# Substitutions in a nanobody against UPF0102 protein F2851_02665

The target, UPF0102 protein F2851_02665 from Actinomycetota: MSTRMKKPGPKQRTGAFGESKTAEFVTDRGDEILDRNWRIREGEIDLVSLSRDGIFHFIEVKTRSSLAFGHPFEAINADKAHRMQRLALAWLATHGCLGCEYAIDVVAVLIAAEGTHTLEYRGNIL

The starting nanobody: EVQLVESGGGLVQAGGSLRLSCAASGFRVSNALMDWYRQAPGKQRVVVASININGRTIYSNSVKGRFTISRDNAKNTVYLQMNSLKPEDTAVYYCAAFALSFPGELGEYWGQGTQVTVSS

A model of the two together, with the target as the first chain:
């Protein structure tokens, strides 16, 4: 690598950790991961999975250290919820699955000061 | 061609009710994210209610408990039942869709709007 290379900052490493743990969680329950960090002009979907019962899951991952303030789930207001639905529909349309069954899920990953973490999964919140 | 045609607006006294209708063509409302927006004089257009493909609904805090969005897939029509109306609900109400049209473009589509005026 002859070009400059930047190490990810603390927020990017925290976010990548949360996304990795979420991917492990859904894989352990039997989901197939279809996309990560799928981006269009309107925004980004952190994780897309397909569960064994044929439901597409559009997963928003909120990661926070115990050294930061606020609980991860506090940030979902009506405007955010509306954007998440638009992103899900865009993904389905792009992949020829418009009309397929889907759920929008949120995951909170809290990293404790001692380096342990908790993961709370809230399915089908929209 | 996608078309959204709103109707049912008008003048009503505070505490009253109105039912708005949005007749859609060029796509199926059951395969779209359907919204009601409103724009008060001098304000930005804001979403007040949405219904998704799964039938799940979202409301802004200002209308939650008073407004109900619903759809009739057979008539390809979306409704907004507005109860306990307040003067601050005075606005032009727009039906909007995020939908795949014929011949196959995913886009955002808007009706022309219907005026709702709530008098004290």
């Amino acid at each position: 690598m002859s070009t400059r290379m930047k190490k990810p900052g603390p927020k990017q490493r925290t976010g990548a950790f949360g996304e990795s743990k979420t991917a492990e969680f859904v894989t352990d329950r039997g989901d197939e991961i279809l996309d990560r960090n799928w981006r269009i002009r309107e925004g980004e979907i952190d994780l897309v999975s397909l569960s064994r019962d044929g439901i597409f899951h559009f997963i928003e991952v909120k990661t926070r250290s115990s050294l930061a303030f606020g609980h991860p789930f506090e940030a979902i207001n009506a405007d955010k919820a509306h954007r998440m639905q638009r992103l899900a529909l865009a993904w389905l349309a792009t992949h020829g699955c418009l009309g397929c069954e889907y759920a929008i899920d949120v995951v909170a990953v809290l990293i404790a000061a001692e380096g342990t973490h908790t993961l709370e999964y809230r399915g089908n919140i929209l | 061609e996608v078309q959204l045609v709103e109707s049912g607006g008008g003048l009503v006294q505070a505490g009253g009710s109105l039912r708005l209708s949005c007749a859609a063509s060029g796509f199926r409302v059951s395969n779209a994210l359907m919204d009601w927006y409103r724009q008060a004089p001098g304000k930005q257009r804001v979403v007040v209610a949405s219904i998704n493909i799964n039938g799940r609904t979202i409301y802004s805090n200002s209308v939650k408990g008073r407004f109900t969005i619903s759809r009739d897939n057979a008539k390809n029509t979306v409704y907004l039942q507005m109860n306990s109306l307040k003067p601050e609900d005075t606005a032009v109400y727009y039906c909007a869709a995020f939908a795949l049209s014929f011949p196959g473009e995913l886009g955002e589509y808007w009706g022309q709007g219907t005026q709702v005026t709530v008098s004290s």

The site centred on a helical stretch of the target, running from polar H82, Q85 and R86 to hydrophobic L89, A90 and A93. The nanobody's CDR1 lay against the polar part, CDR3 reached from target R86 to L98, and CDR2 spanned the helix and target Y102, N124 and L126. Numbering is sequential along each chain and follows no antibody scheme. All structures and binding effects here were computed, and none was measured.

## L100F

The first mutant put phenylalanine in place of CDR3 L100, which rested against target L98. Modelled in complex, it was seemingly a weaker binder than the starting design. It could not be placed reliably, so crowding by the larger ring was only a guess.

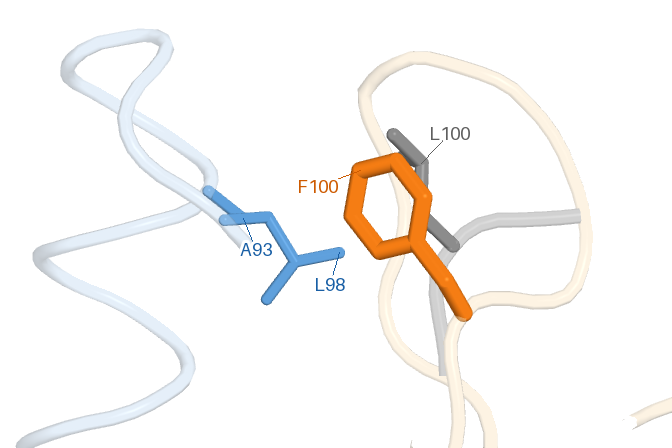
L100F near target A93 and L98, with the old side chain gray, the new one orange and target residues blue. Throughout, dashed lines are the polar contacts of just the one model drawn; only those that persist from model to model count as bonds in the text.

## L33Y and N54T

Binder L33 lay across target H82, Q85 and R86, while N54 touched target Y102 and hydrogen-bonded to its backbone. The double mutant was predicted to perform worse than the starting design. No trustworthy complex emerged, and either substitution could have been responsible.

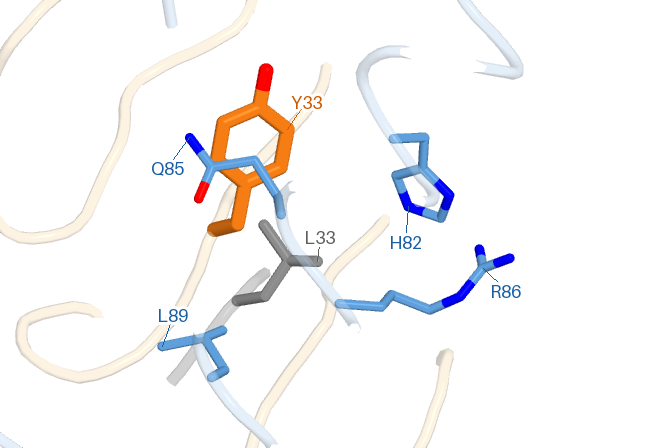
L33Y beside target H82, Q85, R86 and L89.

## R56Q

In CDR2, R56 leaned on target L126 and hydrogen-bonded to the backbones of N124 and L126. With glutamine, predicted affinity improved, making this the best design so far. Q56 kept both interactions with L126 and bonded to the side chain of N124. A neutral amide, able to donate and accept hydrogen bonds, may have suited the target's C-terminal loop better.

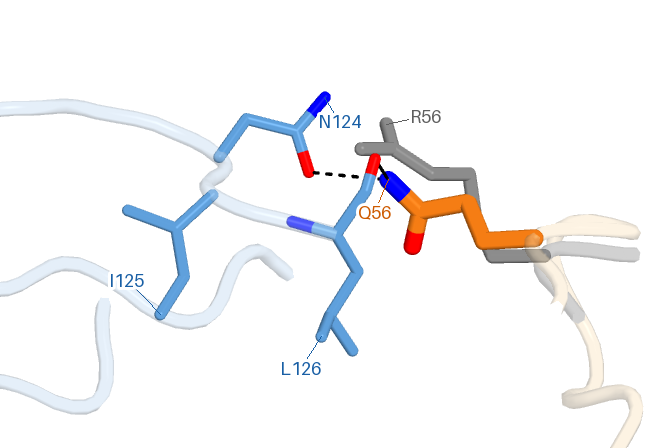
R56Q beside target N124, I125 and L126.

## Q56G

Glycine removed the side chain that now engaged target N124 and L126. The calculation made this a likely poorer binder than the R56Q design. Its placement was uncertain, but lost hydrogen bonds and a looser CDR2 were plausible costs.

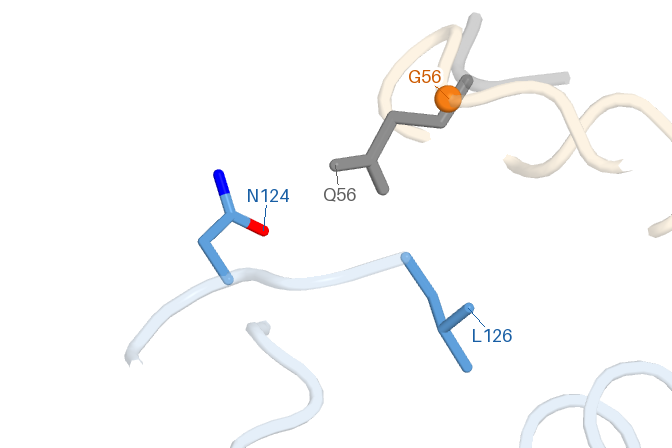
Q56G beside target N124 and L126.

## Q56N

Asparagine kept the amide facing target N124 and L126, on a chain one methylene shorter. This impaired predicted binding, and Q56 stayed. There was no dependable structure to inspect, though the comparison suggested that reach mattered as well as the amide.

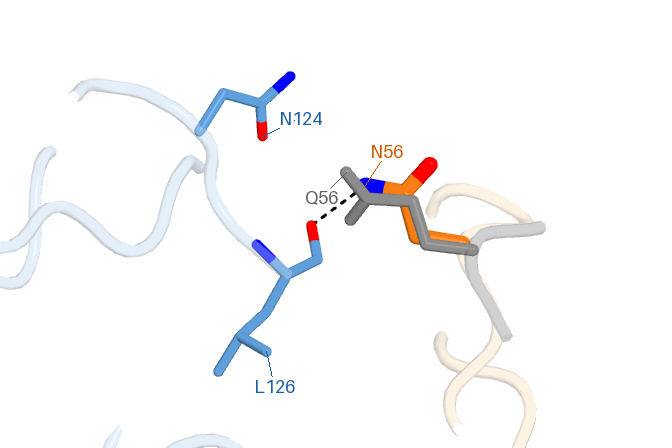
Q56N with target N124 and L126.

## F98I

The ring of CDR3 F98 lay against target R86 and L89. With isoleucine there, the target was expected to be held more weakly than by the R56Q design. I98 still touched both residues, although binder I58 lost target Q85. A flat ring perhaps covered this part of the helix better than a branched chain.

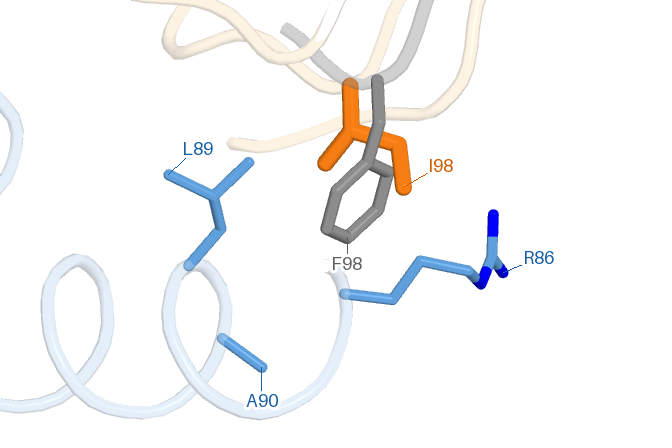
F98I against target R86, L89 and A90.

## I53M

I53 in CDR2 only grazed target L89 and Y102. The modelled methionine mutant appeared a far stronger binder and became the best design so far, carrying R56Q with it. M53 settled against both residues and also reached target L98. Its longer, flexible chain probably fitted a hydrophobic patch that β-branched isoleucine could not fill.

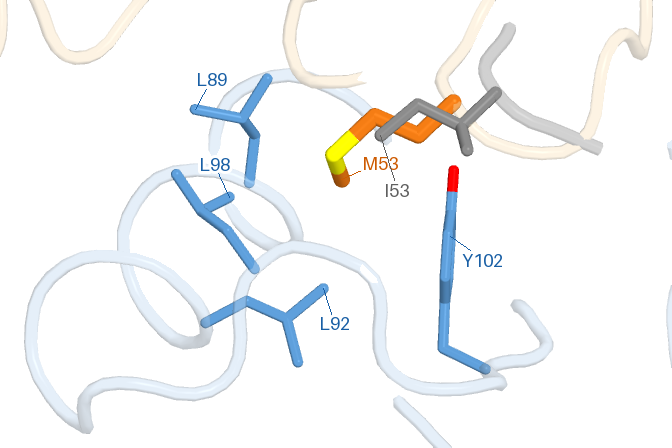
I53M among target L89, L92, L98 and Y102.

## F98T

In this background, binder F98 covered target R86, L89 and A90. The threonine mutant was computed to perform far worse than the best design so far. T98 hydrogen-bonded to R86 and touched L89 but left A90, while binder N52, M53 and N54 each lost an interaction with target Y102 or L98. As with isoleucine, a smaller side chain seemed unable to replace the ring.

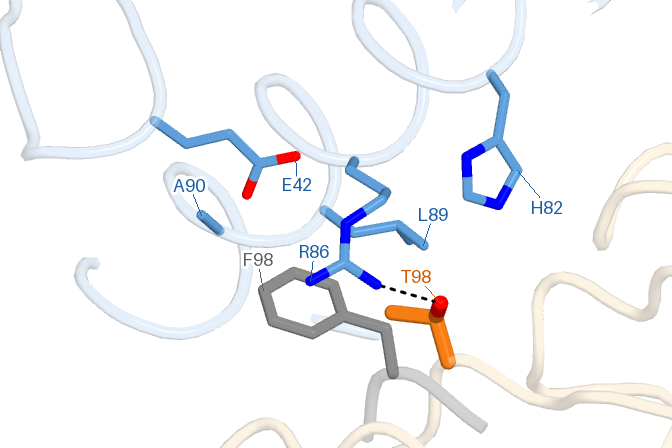
F98T with target H82, R86, L89 and A90.

## M53L and Q56N

Binder M53 bridged target L89, L98 and Y102, and Q56 engaged target N124 and L126. With both shortened, predicted affinity worsened sharply. L53 missed L98, N56 lost the bond to N124, and binder N52 lost its bond to target Q85. Insufficient reach was plausible at both positions, but Q56N had been unfavorable alone, so leucine's share was unclear.

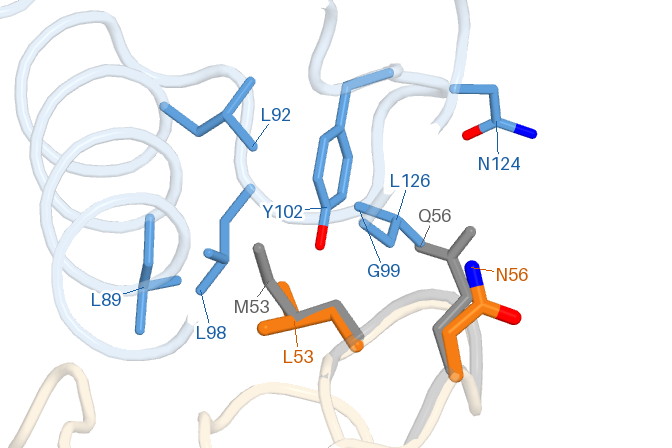
M53L and Q56N with target L89, L98, Y102, N124 and L126.

## N52D and N54D

In CDR2, N52 hydrogen-bonded to target Q85 and Y102, and N54 to the Y102 backbone. The double aspartate was predicted to be a far poorer binder than the best design so far. It found no convincing placement. Neighbouring carboxylates would be costly to bury and could not donate hydrogen bonds as the amides could.

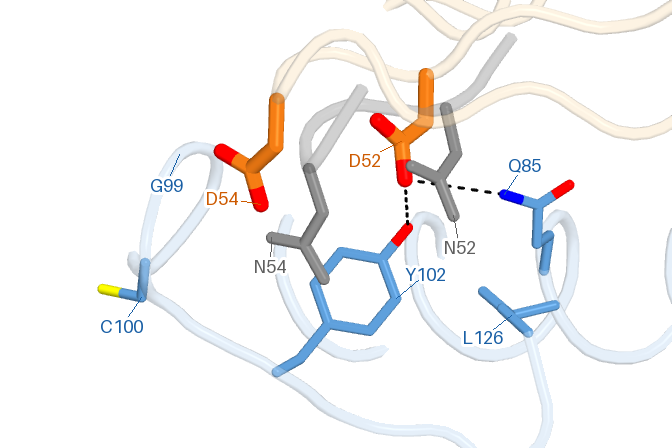
N52D and N54D near target Q85, Y102 and L126.

## S50G

S50 in CDR2 merely brushed target H82 and Q85. Introducing glycine impaired computed binding. G50 made no lasting contact, binder L33 and D35 lost packing against H82, and M53 lost target L98, though L33 gained target L89. The serine may have helped position its neighbours.

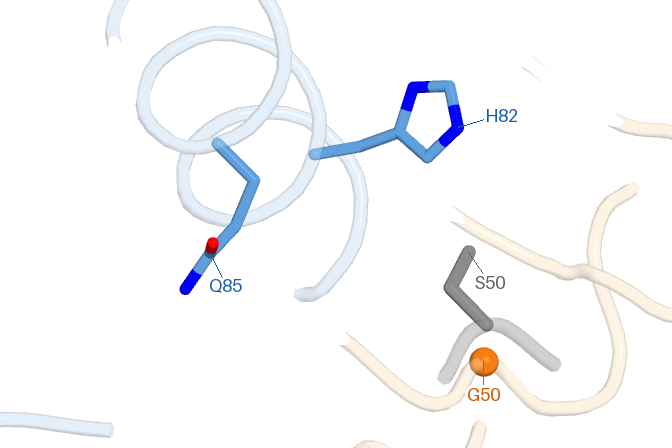
S50G near target H82 and Q85.

## N52F

Phenylalanine replaced the binder amide that bonded to target Q85 and Y102. The mutant was expected to hold the target far more weakly than the best design so far. F52 contacted target A81, H82, Q85 and L126, but the nanobody shifted, and M53 left target L89 and L98 for Q85. Accommodating the ring apparently cost more than its contacts returned.

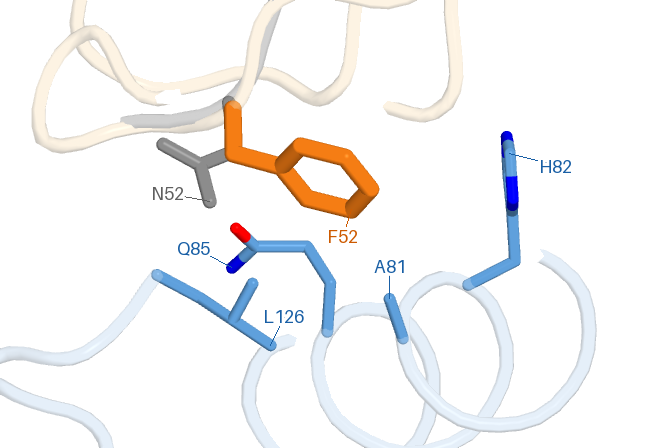
N52F near target A81, H82, Q85 and L126, with the old binder superposed on the new pose.

## N31L and D35L

In CDR1, N31 skimmed target L89, L98 and G99, while D35 touched and hydrogen-bonded to target H82. With leucine at both, the modelled nanobody seemed a stronger binder and became the best design so far.

L31 met L98, and L35 lay against H82. Binder V47 and S50 also closed on H82 and framework Y37 bonded to target R86, while binder L33 lost H82 and N52 loosened from target Q85. Greater hydrophobic burial was a reasonable explanation, but neither substitution was tested alone.

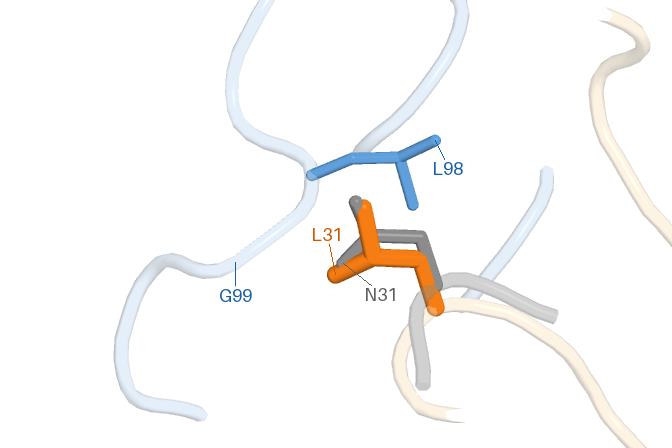
N31L beside target L98 and G99.

## S50N and I58S

Binder S50 and I58 now both touched target H82, the serine also through a hydrogen bond. This mutant was predicted to perform far worse than the best design so far. Its binding geometry was unresolved, leaving crowding at 50 and lost hydrophobic cover at 58 as possibilities.

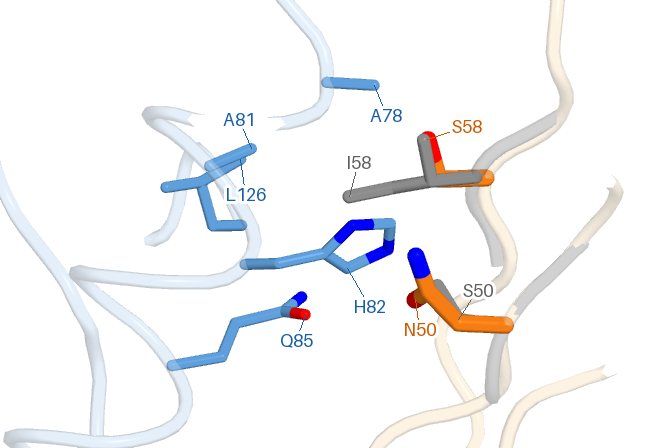
S50N and I58S near target A78, A81, H82 and Q85, with the mutant superposed on the earlier pose.

## L33I and N52I

Binder L33 rested on target Q85, and N52 now only brushed target Q85, Y102 and L126. With two isoleucines, computed affinity fell steeply. Both touched Q85, and I33 added target R86 and L89, but binder Y37 and N54 lost their hydrogen bonds and M53 lost target L98. Branching near the backbone, at either position, may have disturbed the surrounding fit.

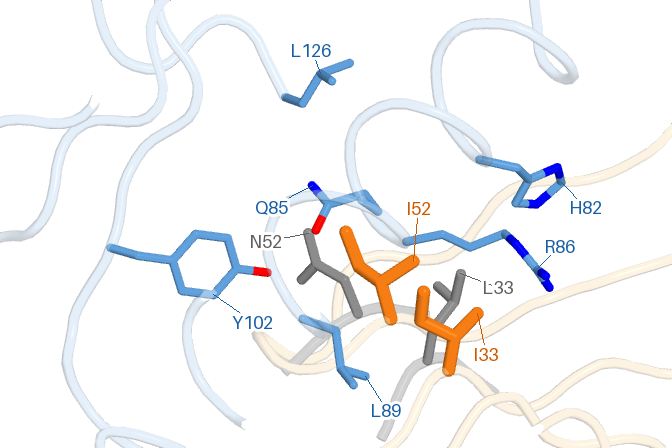
L33I and N52I with target Q85, R86, L89 and Y102.

## L31Y and N52Q

These substitutions enlarged binder L31, which sat on target L98, and N52, at the edge of target Q85, Y102 and L126. The prediction was for a far poorer binder than the best design so far. Without a reliable complex, the loss could not be traced to either position.

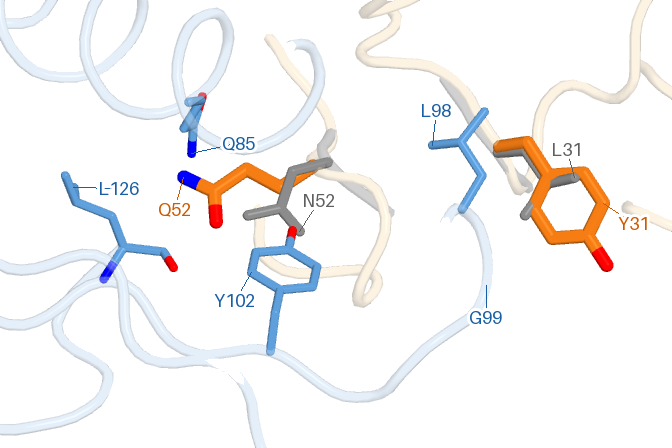
L31Y and N52Q near target Q85, L98 and Y102, with the mutant superposed on the earlier pose.

## N52G

Glycine removed the binder's N52 side chain, which made only glancing contact with target Q85, Y102 and L126. This greatly impaired predicted binding. G52 still grazed Q85 and Y102, but binder N54 rearranged its hydrogen bonds, Y37 lost target R86, and S50 lost packing against target H82. The asparagine probably helped shape CDR2, a role its direct contacts understated.

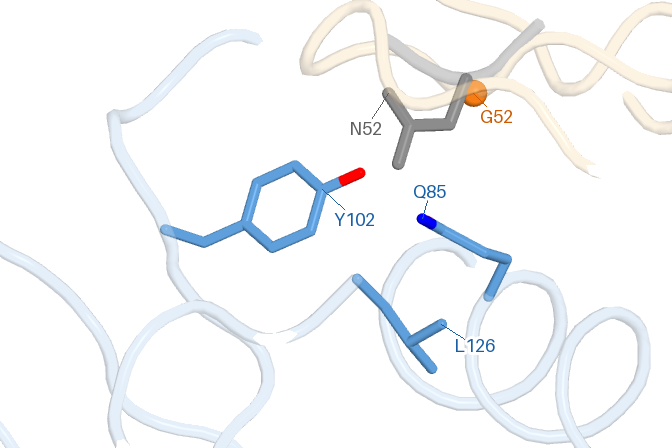
N52G near target Q85, Y102 and L126.

## The design with N31L, D35L, I53M and R56Q

The best design overall: EVQLVESGGGLVQAGGSLRLSCAASGFRVSLALMLWYRQAPGKQRVVVASINMNGQTIYSNSVKGRFTISRDNAKNTVYLQMNSLKPEDTAVYYCAAFALSFPGELGEYWGQGTQVTVSS

It was predicted to bind far better than the starting nanobody, and its interface was modelled with confidence.

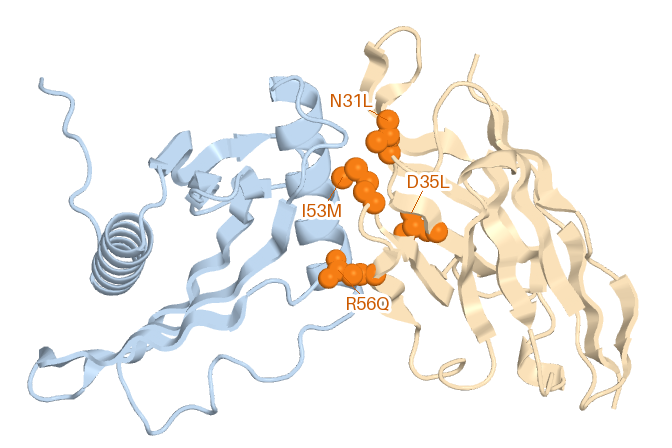
The final complex, with the target pale blue, the binder pale orange and the substituted side chains as orange spheres.

## What this target wants from a binder

The predictions favored hydrophobic cover over target L89, L98 and Y102, above all from methionine at binder position 53, with leucines at 31 and 100 against L98. Over target R86 and L89 they favored phenylalanine at 98, while binder Y37 and E108 gave R86 a hydrogen bond and a salt bridge. Target H82 was surrounded by binder L35, V47, S50 and I58, although the leucines at 31 and 35 were supported only as a pair.

The polar side of CDR2 did best with neutral amides: glutamine at 56 to reach target N124 and L126, asparagine at 54 against the Y102 backbone, and asparagine at 52. The predictions argued against shortening Q56, shrinking F98, removing the S50 side chain or putting phenylalanine at 100. They argued most consistently against replacing N52, since every mutant that did so, alone or in a pair, fared far worse.